# Mutating a minibinder against yeast UPF0587 protein YCR090C

The target is UPF0587 protein YCR090C from Saccharomyces cerevisiae.

Target sequence: MPLFLVLKATLSENVTKVSIENTNESRAEFAFDLQCTSCRELHDSKVIINTFEEYAMPASKGTASFLMKCKFCSKELSVNLCAFEDEYLTDQSDDKWAKIKDVRKKHGLSKVKEDSFIPLSLDCRGCELIKFYPDTITFEVSLSSGKVMSCQLEDNEWYDYDDNLGEEVTMTDFSSSIIKGK

Starting binder sequence: VLLEVSRKDYGYTEEEYRELLRKAFRYRRRIEQGAGYQYDEEDGRYYDLEDVELLIEKLLYYMELARRREQ

Predicted starting complex, target first:
């Protein structure tokens, strides 16, 4: 059963799109709380996973983004992260929305509103990812002036100023959830 | 440092003033959400909405001055 990371925030009107800075040269490190499904123990530290590293799985030909043995029961746990949506679009009249809606419908995600962004699909084996922490993520914020700013959230908020527009730029009320899809 | 810059331009860089501006925007939001004031540990004082809005106005001006100095 695939899971999906869903992000939501209130963006100032001058923001046209948001993406996550995630290249091989500047990797996004996604932080989560992880729970073993076999013994149900919540691990006491966050797991940090990126979409670039691949680890060979011991008993199979596949790879995973993250591997561990459960600290409590020694079962093998794995997570695969795959990029899903590229951009958080604020303009609902954008032609890209038709394609996004079609892909969401195919994956059982029609319930996700247009005010949300789904950057990752998550394939968890032997575990669940139960909470996401955005503190390590750099967002790229595109503005109506054509300017792009780097955004790092503090307490689910970010504030800056676009000198070209003479306007404050904000990302506030950030929240995330991990939901099931198809 | 917010108290000091509320009085005059200290010749900081544009980025240094911008960091202070980000802090002032955050204070304004907290006050607007119902806090009434924000305590600044560095200055050891409270800032109300009037204090923060004046500070924002000054910081925007100081950033412009800093930008001109750095050309």
């Amino acid at each position: 059963m695939p899971l999906f990371l869903v992000l939501k925030a209130t963006l100032s009107e001058n923001v046209t799109k948001v993406s996550i800075e995630n290249t091989n040269e500047s990797r996004a490190e996604f932080a989560f709380d992880l729970q073993c499904t076999s013994c149900r123990e919540l691990h006491d530290s966050k797991v940090i996973i990126n979409t670039f590293e691949e680890y060979a799985m011991p008993a199979s030909k596949g790879t995973a983004s993250f591997l561990m043995k459960c600290k409590f029961c020694s079962k093998e746990l794995s997570v695969n992260l795959c990029a899903f949506e590229d951009e958080y679009l604020t303009d609902q009249s954008d032609d890209k929305w038709a394609k996004i809606k079609d892909v969401r419908k195919k994956h059982g995600l029609s319930k996700v509103k247009e005010d949300s962004f789904i950057p990752l699909s998550l394939d968890c084996r032997g575990c669940e990812l139960i909470k996401f922490y955005p503190d390590t993520i750099t967002f790229e914020v595109s503005l109506s002036s054509g300017k792009v700013m780097s955004c790092q959230l503090e307490d689910n908020e970010w504030y800056d100023y676009d000198d070209n527009l003479g306007e404050e730029v904000t990302m506030t009320d950030f929240s995330s959830s991990i939901i099931k899809g198809k | 440092v917010l108290l000091e810059v509320s009085r005059k331009d200290y010749g900081y860089t544009e980025e240094e003033y911008r960091e202070l501006l980000r802090k002032a925007f955050r204070y304004r939001r907290r006050i607007e959400q119902g806090a009434g004031y924000q305590y600044d540990e560095e200055d050891g004082r409270y800032y109300d909405l009037e204090d923060v809005e004046l500070l924002i106005e000054k910081l925007l001006y100081y950033m412009e001055l800093a930008r001109r100095r750095e050309q």

All structures and effects on binding described here are computed predictions, not laboratory measurements.

## R to H at position 29

What does histidine do at this site in the binder's second helix? It is predicted to boost binding, and the mutant becomes the incumbent, the best design so far. Arginine forms salt bridges with target E157 and D173 while lying against Y159 and T172. Histidine keeps only the packing, which suggests that a compact ring serves here without a full positive charge.

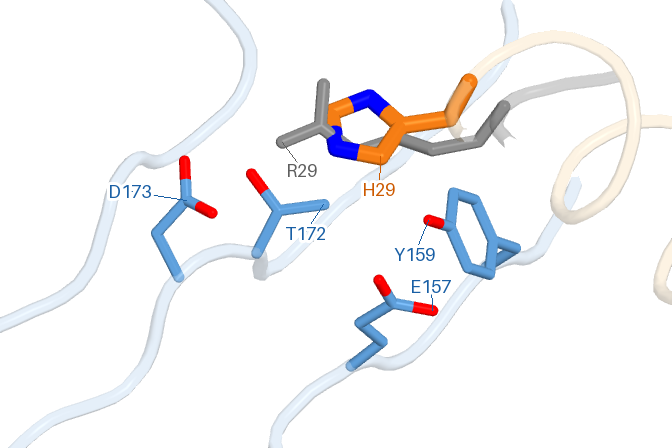
R to H at position 29, with the old side chain gray, the new one orange, and target E157, Y159, T172 and D173 blue. In every panel, a dashed line is a polar contact in that particular model; the text goes by what most predictions agree on, which may be fewer bonds.

## R to H at position 28

How does the same mutation fare one residue earlier? It gives a poorer predicted binder and is dropped. The salt bridge to target E168 disappears, and histidine finds no lasting partner, probably because it is shorter and mostly uncharged.

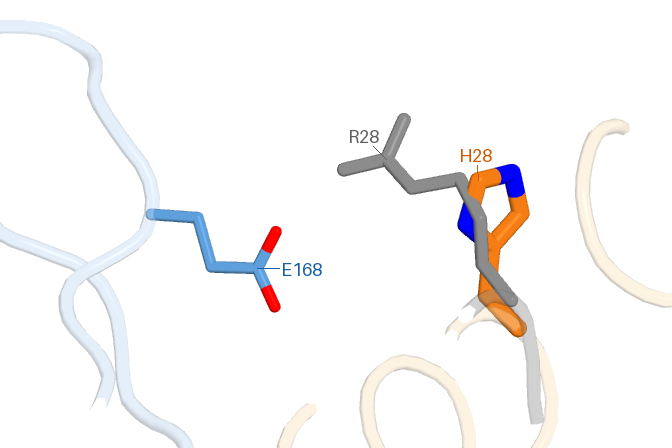
R to H at position 28, with target E168.

## R to I at position 22

What happens when this helix 2 arginine becomes hydrophobic? The mutation is predicted to be neutral, so the incumbent stays. Isoleucine gives up the salt bridge to target D160 but rests against both D160 and Y159. Binder R18 gains packing with target Y161, while binder F25 loses touch with D160. The gains and losses may cancel.

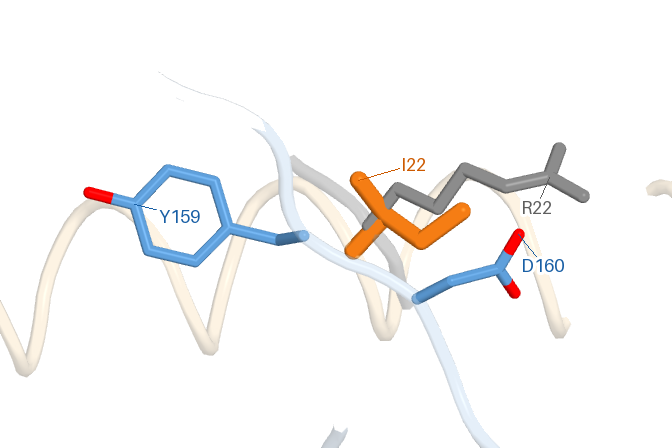
R to I at position 22, with target Y159 and D160.

## R to K at position 18

What follows from exchanging one positive residue for another in helix 2? Predicted binding diminishes, and R18 stays. Arginine pairs with target D160 and D163 and hydrogen-bonds to the backbone of Y161. Lysine retains only the D163 bridge and sits near the target's positive K147. Arginine's broad guanidinium group likely reaches partners that a single amine cannot.

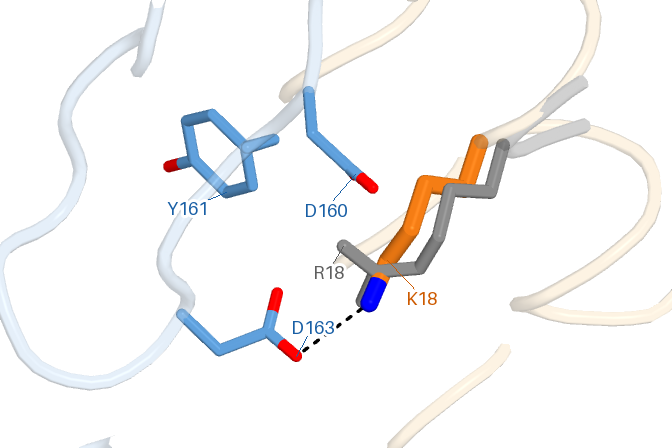
R to K at position 18, with target D160, Y161 and D163.

## Y to L at position 37

Does leucine in this binder loop make a difference? Predicted binding is about unchanged, and the mutation is not kept. Neither side chain makes sustained contact with the target.

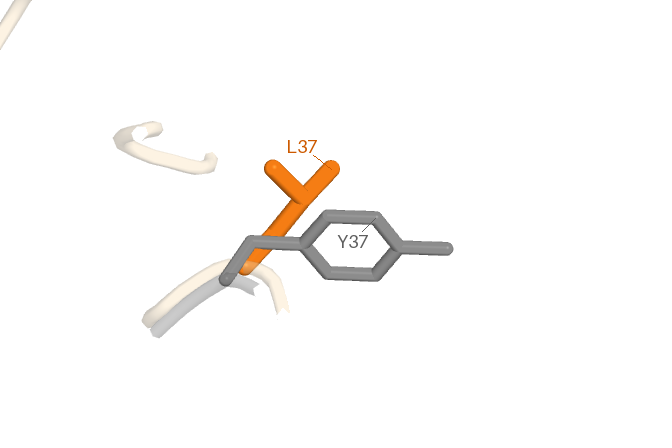
Y to L at position 37, with no target residue near enough to draw.

## R to I at position 22 and R to K at position 26

How do these helix 2 mutations fare together? They are predicted to be slightly deleterious, and the incumbent stands. I22 again trades the salt bridge with target D160 for contact with Y159, and K26 leans on Y159 as arginine does. Binder Q33 gains a hydrogen bond to target D173. The contacts do not clearly explain the small decline.

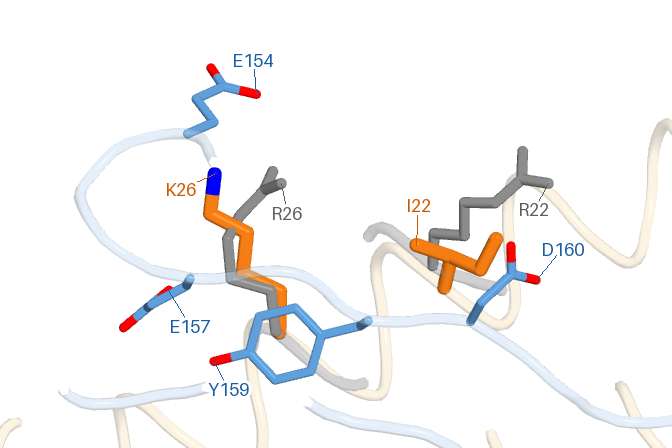
R to K at position 26 and R to I at position 22, with target E154, E157, Y159 and D160.

## E to Y at position 14, R to K at 26, Q to R at 33 and Y to F at 39

What comes of three mutations in helix 2 and one in strand 1? The mutant is a better predicted binder, and all four carry forward.

Y14 replaces a negative charge near target D163 with a hydrogen bond to it. R33 forms a salt bridge with target D173, where glutamine has no stable partner. K26 preserves the contact with target Y159, and strand position 39 stays off the interface. Better charge matching is a plausible cause, but this mutant cannot credit any one mutation.

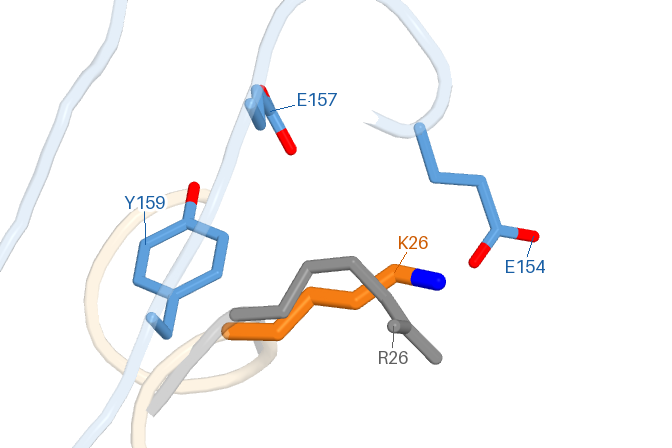
R to K at position 26, with target E154, E157 and Y159.

## R to N at position 28 and L to I at position 60

What if an amide in helix 2 accompanies a differently branched side chain in helix 3? The pair is predicted to diminish binding and is discarded. I60 still touches target Y161, as leucine does, but N28 loses the salt bridge to target E168. That loss is the likelier cause, given the result with H28.

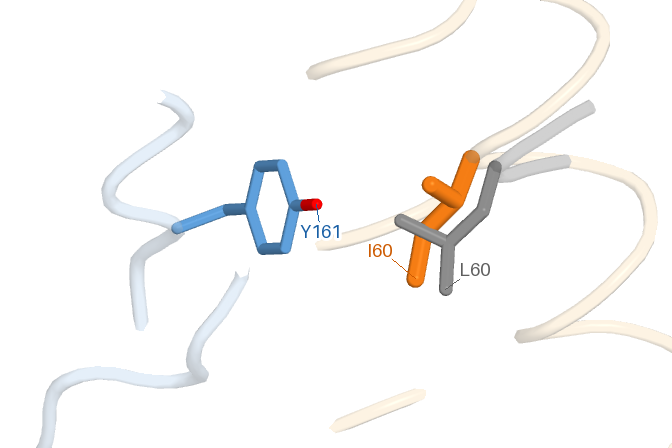
L to I at position 60, with target Y161.

## L to Y at position 21 and H to S at position 29

How does helix 2 respond when one side chain grows and another shrinks? The mutant is a far poorer predicted binder and is set aside. In the incumbent, L21 meets target Y161, and H29 meets target Y159 and T172. The mutant cannot be placed reliably, so crowding by tyrosine and lost packing with serine are only conjectures.

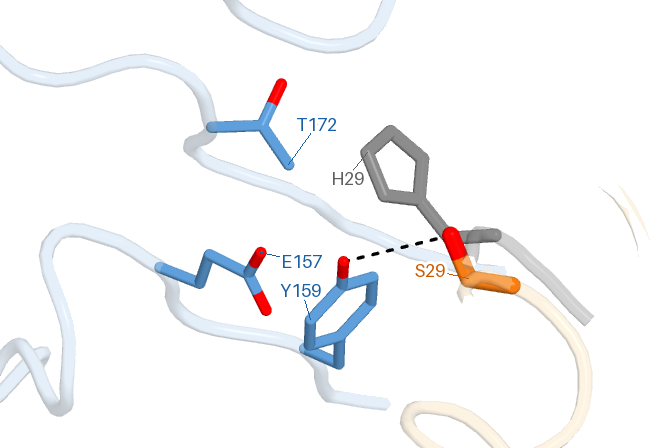
H to S at position 29, with target E157, Y159 and T172.

## R to H at position 22 and R to K at position 28

What is the effect of replacing these two helix 2 arginines? It is predicted to be strongly deleterious, so both remain. R22 pairs with target D160 and R28 with target E168, but the mutant's position on the target is too uncertain to assign contacts. Keeping a positive charge at 28 is evidently not enough in this combination.

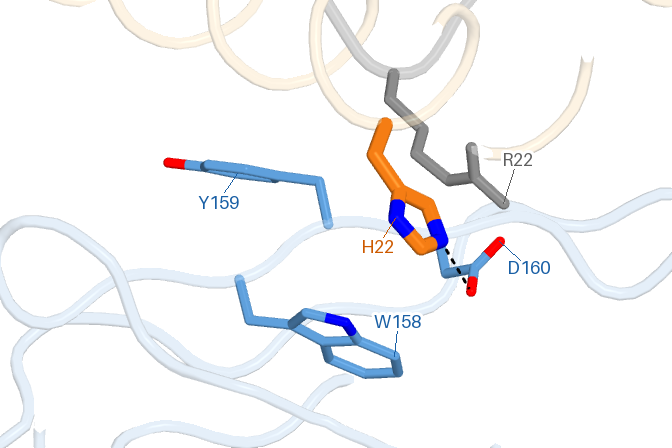
R to H at position 22, with target W158, Y159 and D160.

## Y to E at position 14

What happens when the original glutamate returns to helix 2? The reversal is predicted to be neutral, and the incumbent keeps Y14. The hydrogen bond to target D163 gives way to neighboring negative charges. Binder R18 loses its bridge to target D160 but also escapes K147, and binder M63 leaves target Y161. Y14 therefore seems unnecessary for the earlier four-mutation gain.

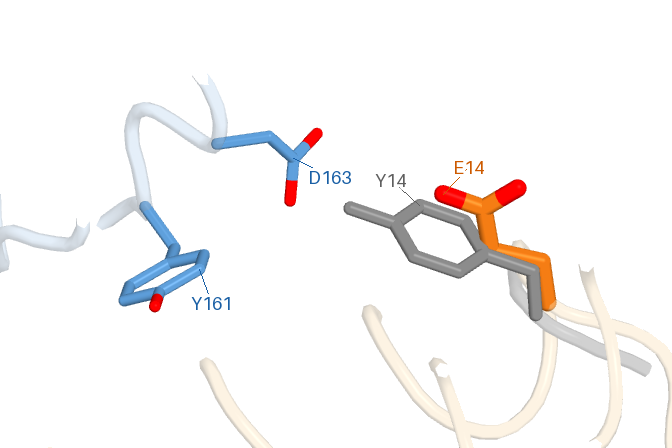
Y to E at position 14, with target Y161 and D163.

## R to W at position 18 and R to Y at position 28

How do aromatic rings compare with arginines at these helix 2 sites? They are predicted to diminish binding greatly, and neither is kept. W18 hydrogen-bonds to target D160 and lies against Y161 and D163, but lacks arginine's salt bridge and backbone hydrogen bond. Y28 loses the bridge to target E168, and binder F25 slips off target Y159 and D160. New contacts from binder K26 to target E154 and binder H29 to E168 apparently cannot compensate.

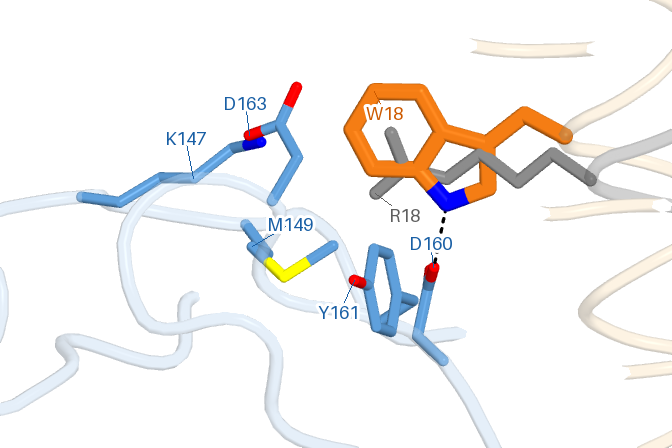
R to W at position 18, with target K147, M149, D160, Y161 and D163.

## Y to Q at position 14, R to Y at 18, L to F at 60 and R to N at 67

What results from altering helices 2 and 3 at two sites each? The mutant is a much poorer predicted binder, and the incumbent holds. The original residues collectively engage target D160, Y161 and D163, whereas the mutant has no trustworthy modelled arrangement. Losing R18 fits the earlier declines, though the other mutations may contribute.

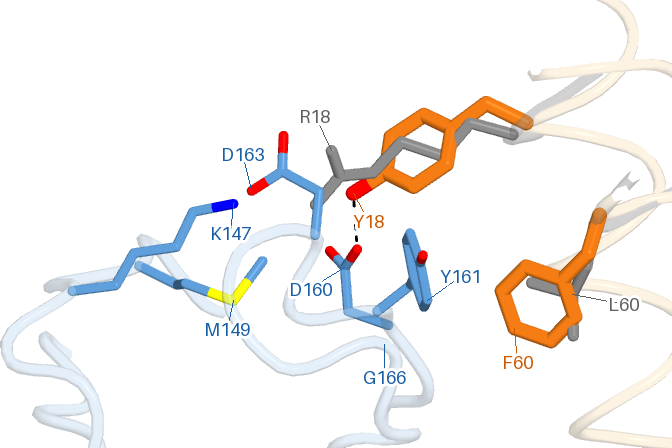
R to Y at position 18 and L to F at position 60, with target K147, M149, D160, Y161, D163 and G166.

## R to I at position 22 and E to D at position 42

How does isoleucine in helix 2 fare alongside a shorter acidic loop residue? The combination is predicted to be beneficial and becomes the incumbent. I22 sits against target Y159 and D160 without the salt bridge. Binder R18 adds packing with target D163, while binder F25 leaves D160. Neither residue at 42 has a persistent target contact, but this mutant alone cannot separate the two mutations.

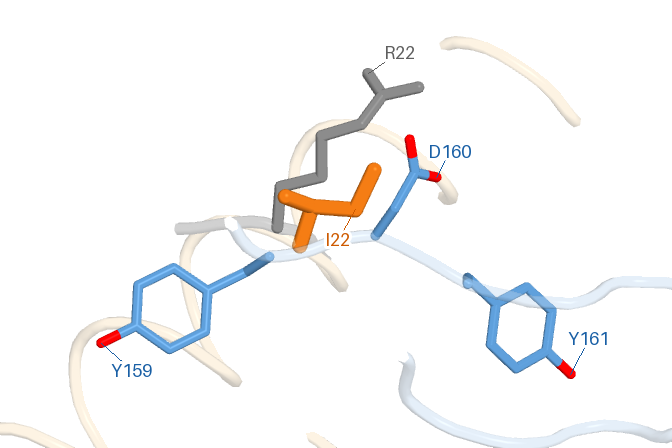
R to I at position 22, with target Y159, D160 and Y161.

## I to R at position 22

What if arginine returns while D42 stays? Predicted binding diminishes, so I22 is retained. R22 regains its bridge to target D160 but lacks the Y159 contact. Target D163 gains a salt bridge with binder R67, while losing its bridge with R18 and its packing with Y14 and R18. This isolates a benefit from isoleucine. Since it is neutral in an earlier design, its value seems to depend on the surrounding sequence.

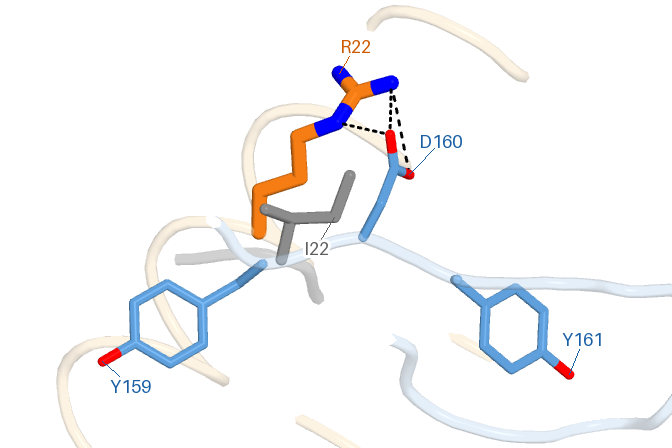
I to R at position 22, with target Y159, D160 and Y161.

## Y to L at position 10 and K to R at position 58

What do a loop leucine and a helix 3 arginine contribute? Together they are predicted to be neutral and are not adopted. Neither position engages the target steadily, before or after. Binder R33 gains a salt bridge with target E157, to no evident advantage.

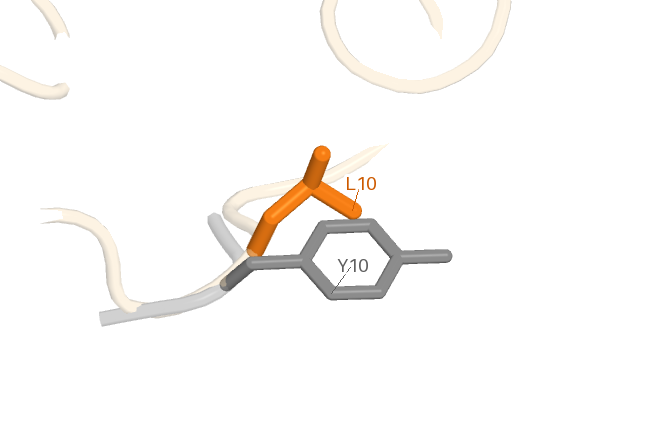
Y to L at position 10, with no target residue near enough to draw.

## What the predictions favor

The best design overall carries Y14, I22, K26, H29, R33, F39 and D42. It is a far better predicted binder than the start, with moderate confidence in the modelled interface.

Final binder sequence: VLLEVSRKDYGYTYEEYRELLIKAFKYRHRIERGAGYQFDEDDGRYYDLEDVELLIEKLLYYMELARRREQ

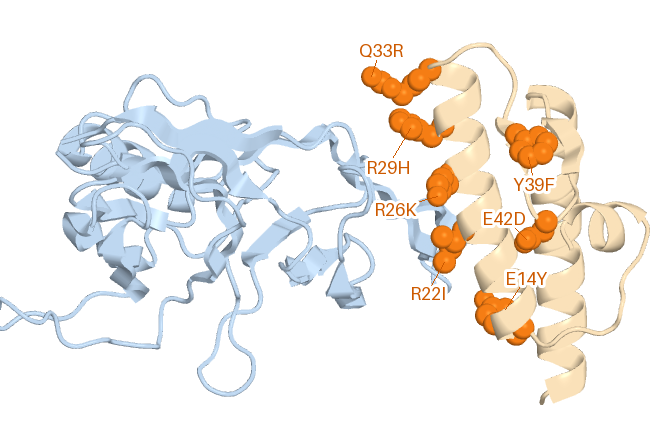
The final complex, with the target pale blue, the binder pale orange and side chains that differ from the start as orange spheres.

The predictions favor a binder that covers target Y159 and Y161 with hydrophobic or ring-shaped side chains. Binder I22, F25 and H29, joined by K26, cover Y159, while L21, F25, L60 and M63 surround Y161.

Around that patch, they favor arginines facing the target's acidic residues. The evidence is clearest for R18, which reaches D160, D163 and the Y161 backbone, and for R28, which pairs with E168. Binder R30 meets D155 and E157, and R33 meets D173, though neither is tested alone. Salt bridges are not always preferred: histidine does better than arginine at 29, as does isoleucine at 22 in the final sequence.

The mutations tried at binder positions 10, 37 and 58 matter little, and position 14 accepts tyrosine or glutamate. The predictions argue against replacing R18, even with lysine, against giving up R28, and against combining a bulky tyrosine at 21 with a small serine at 29.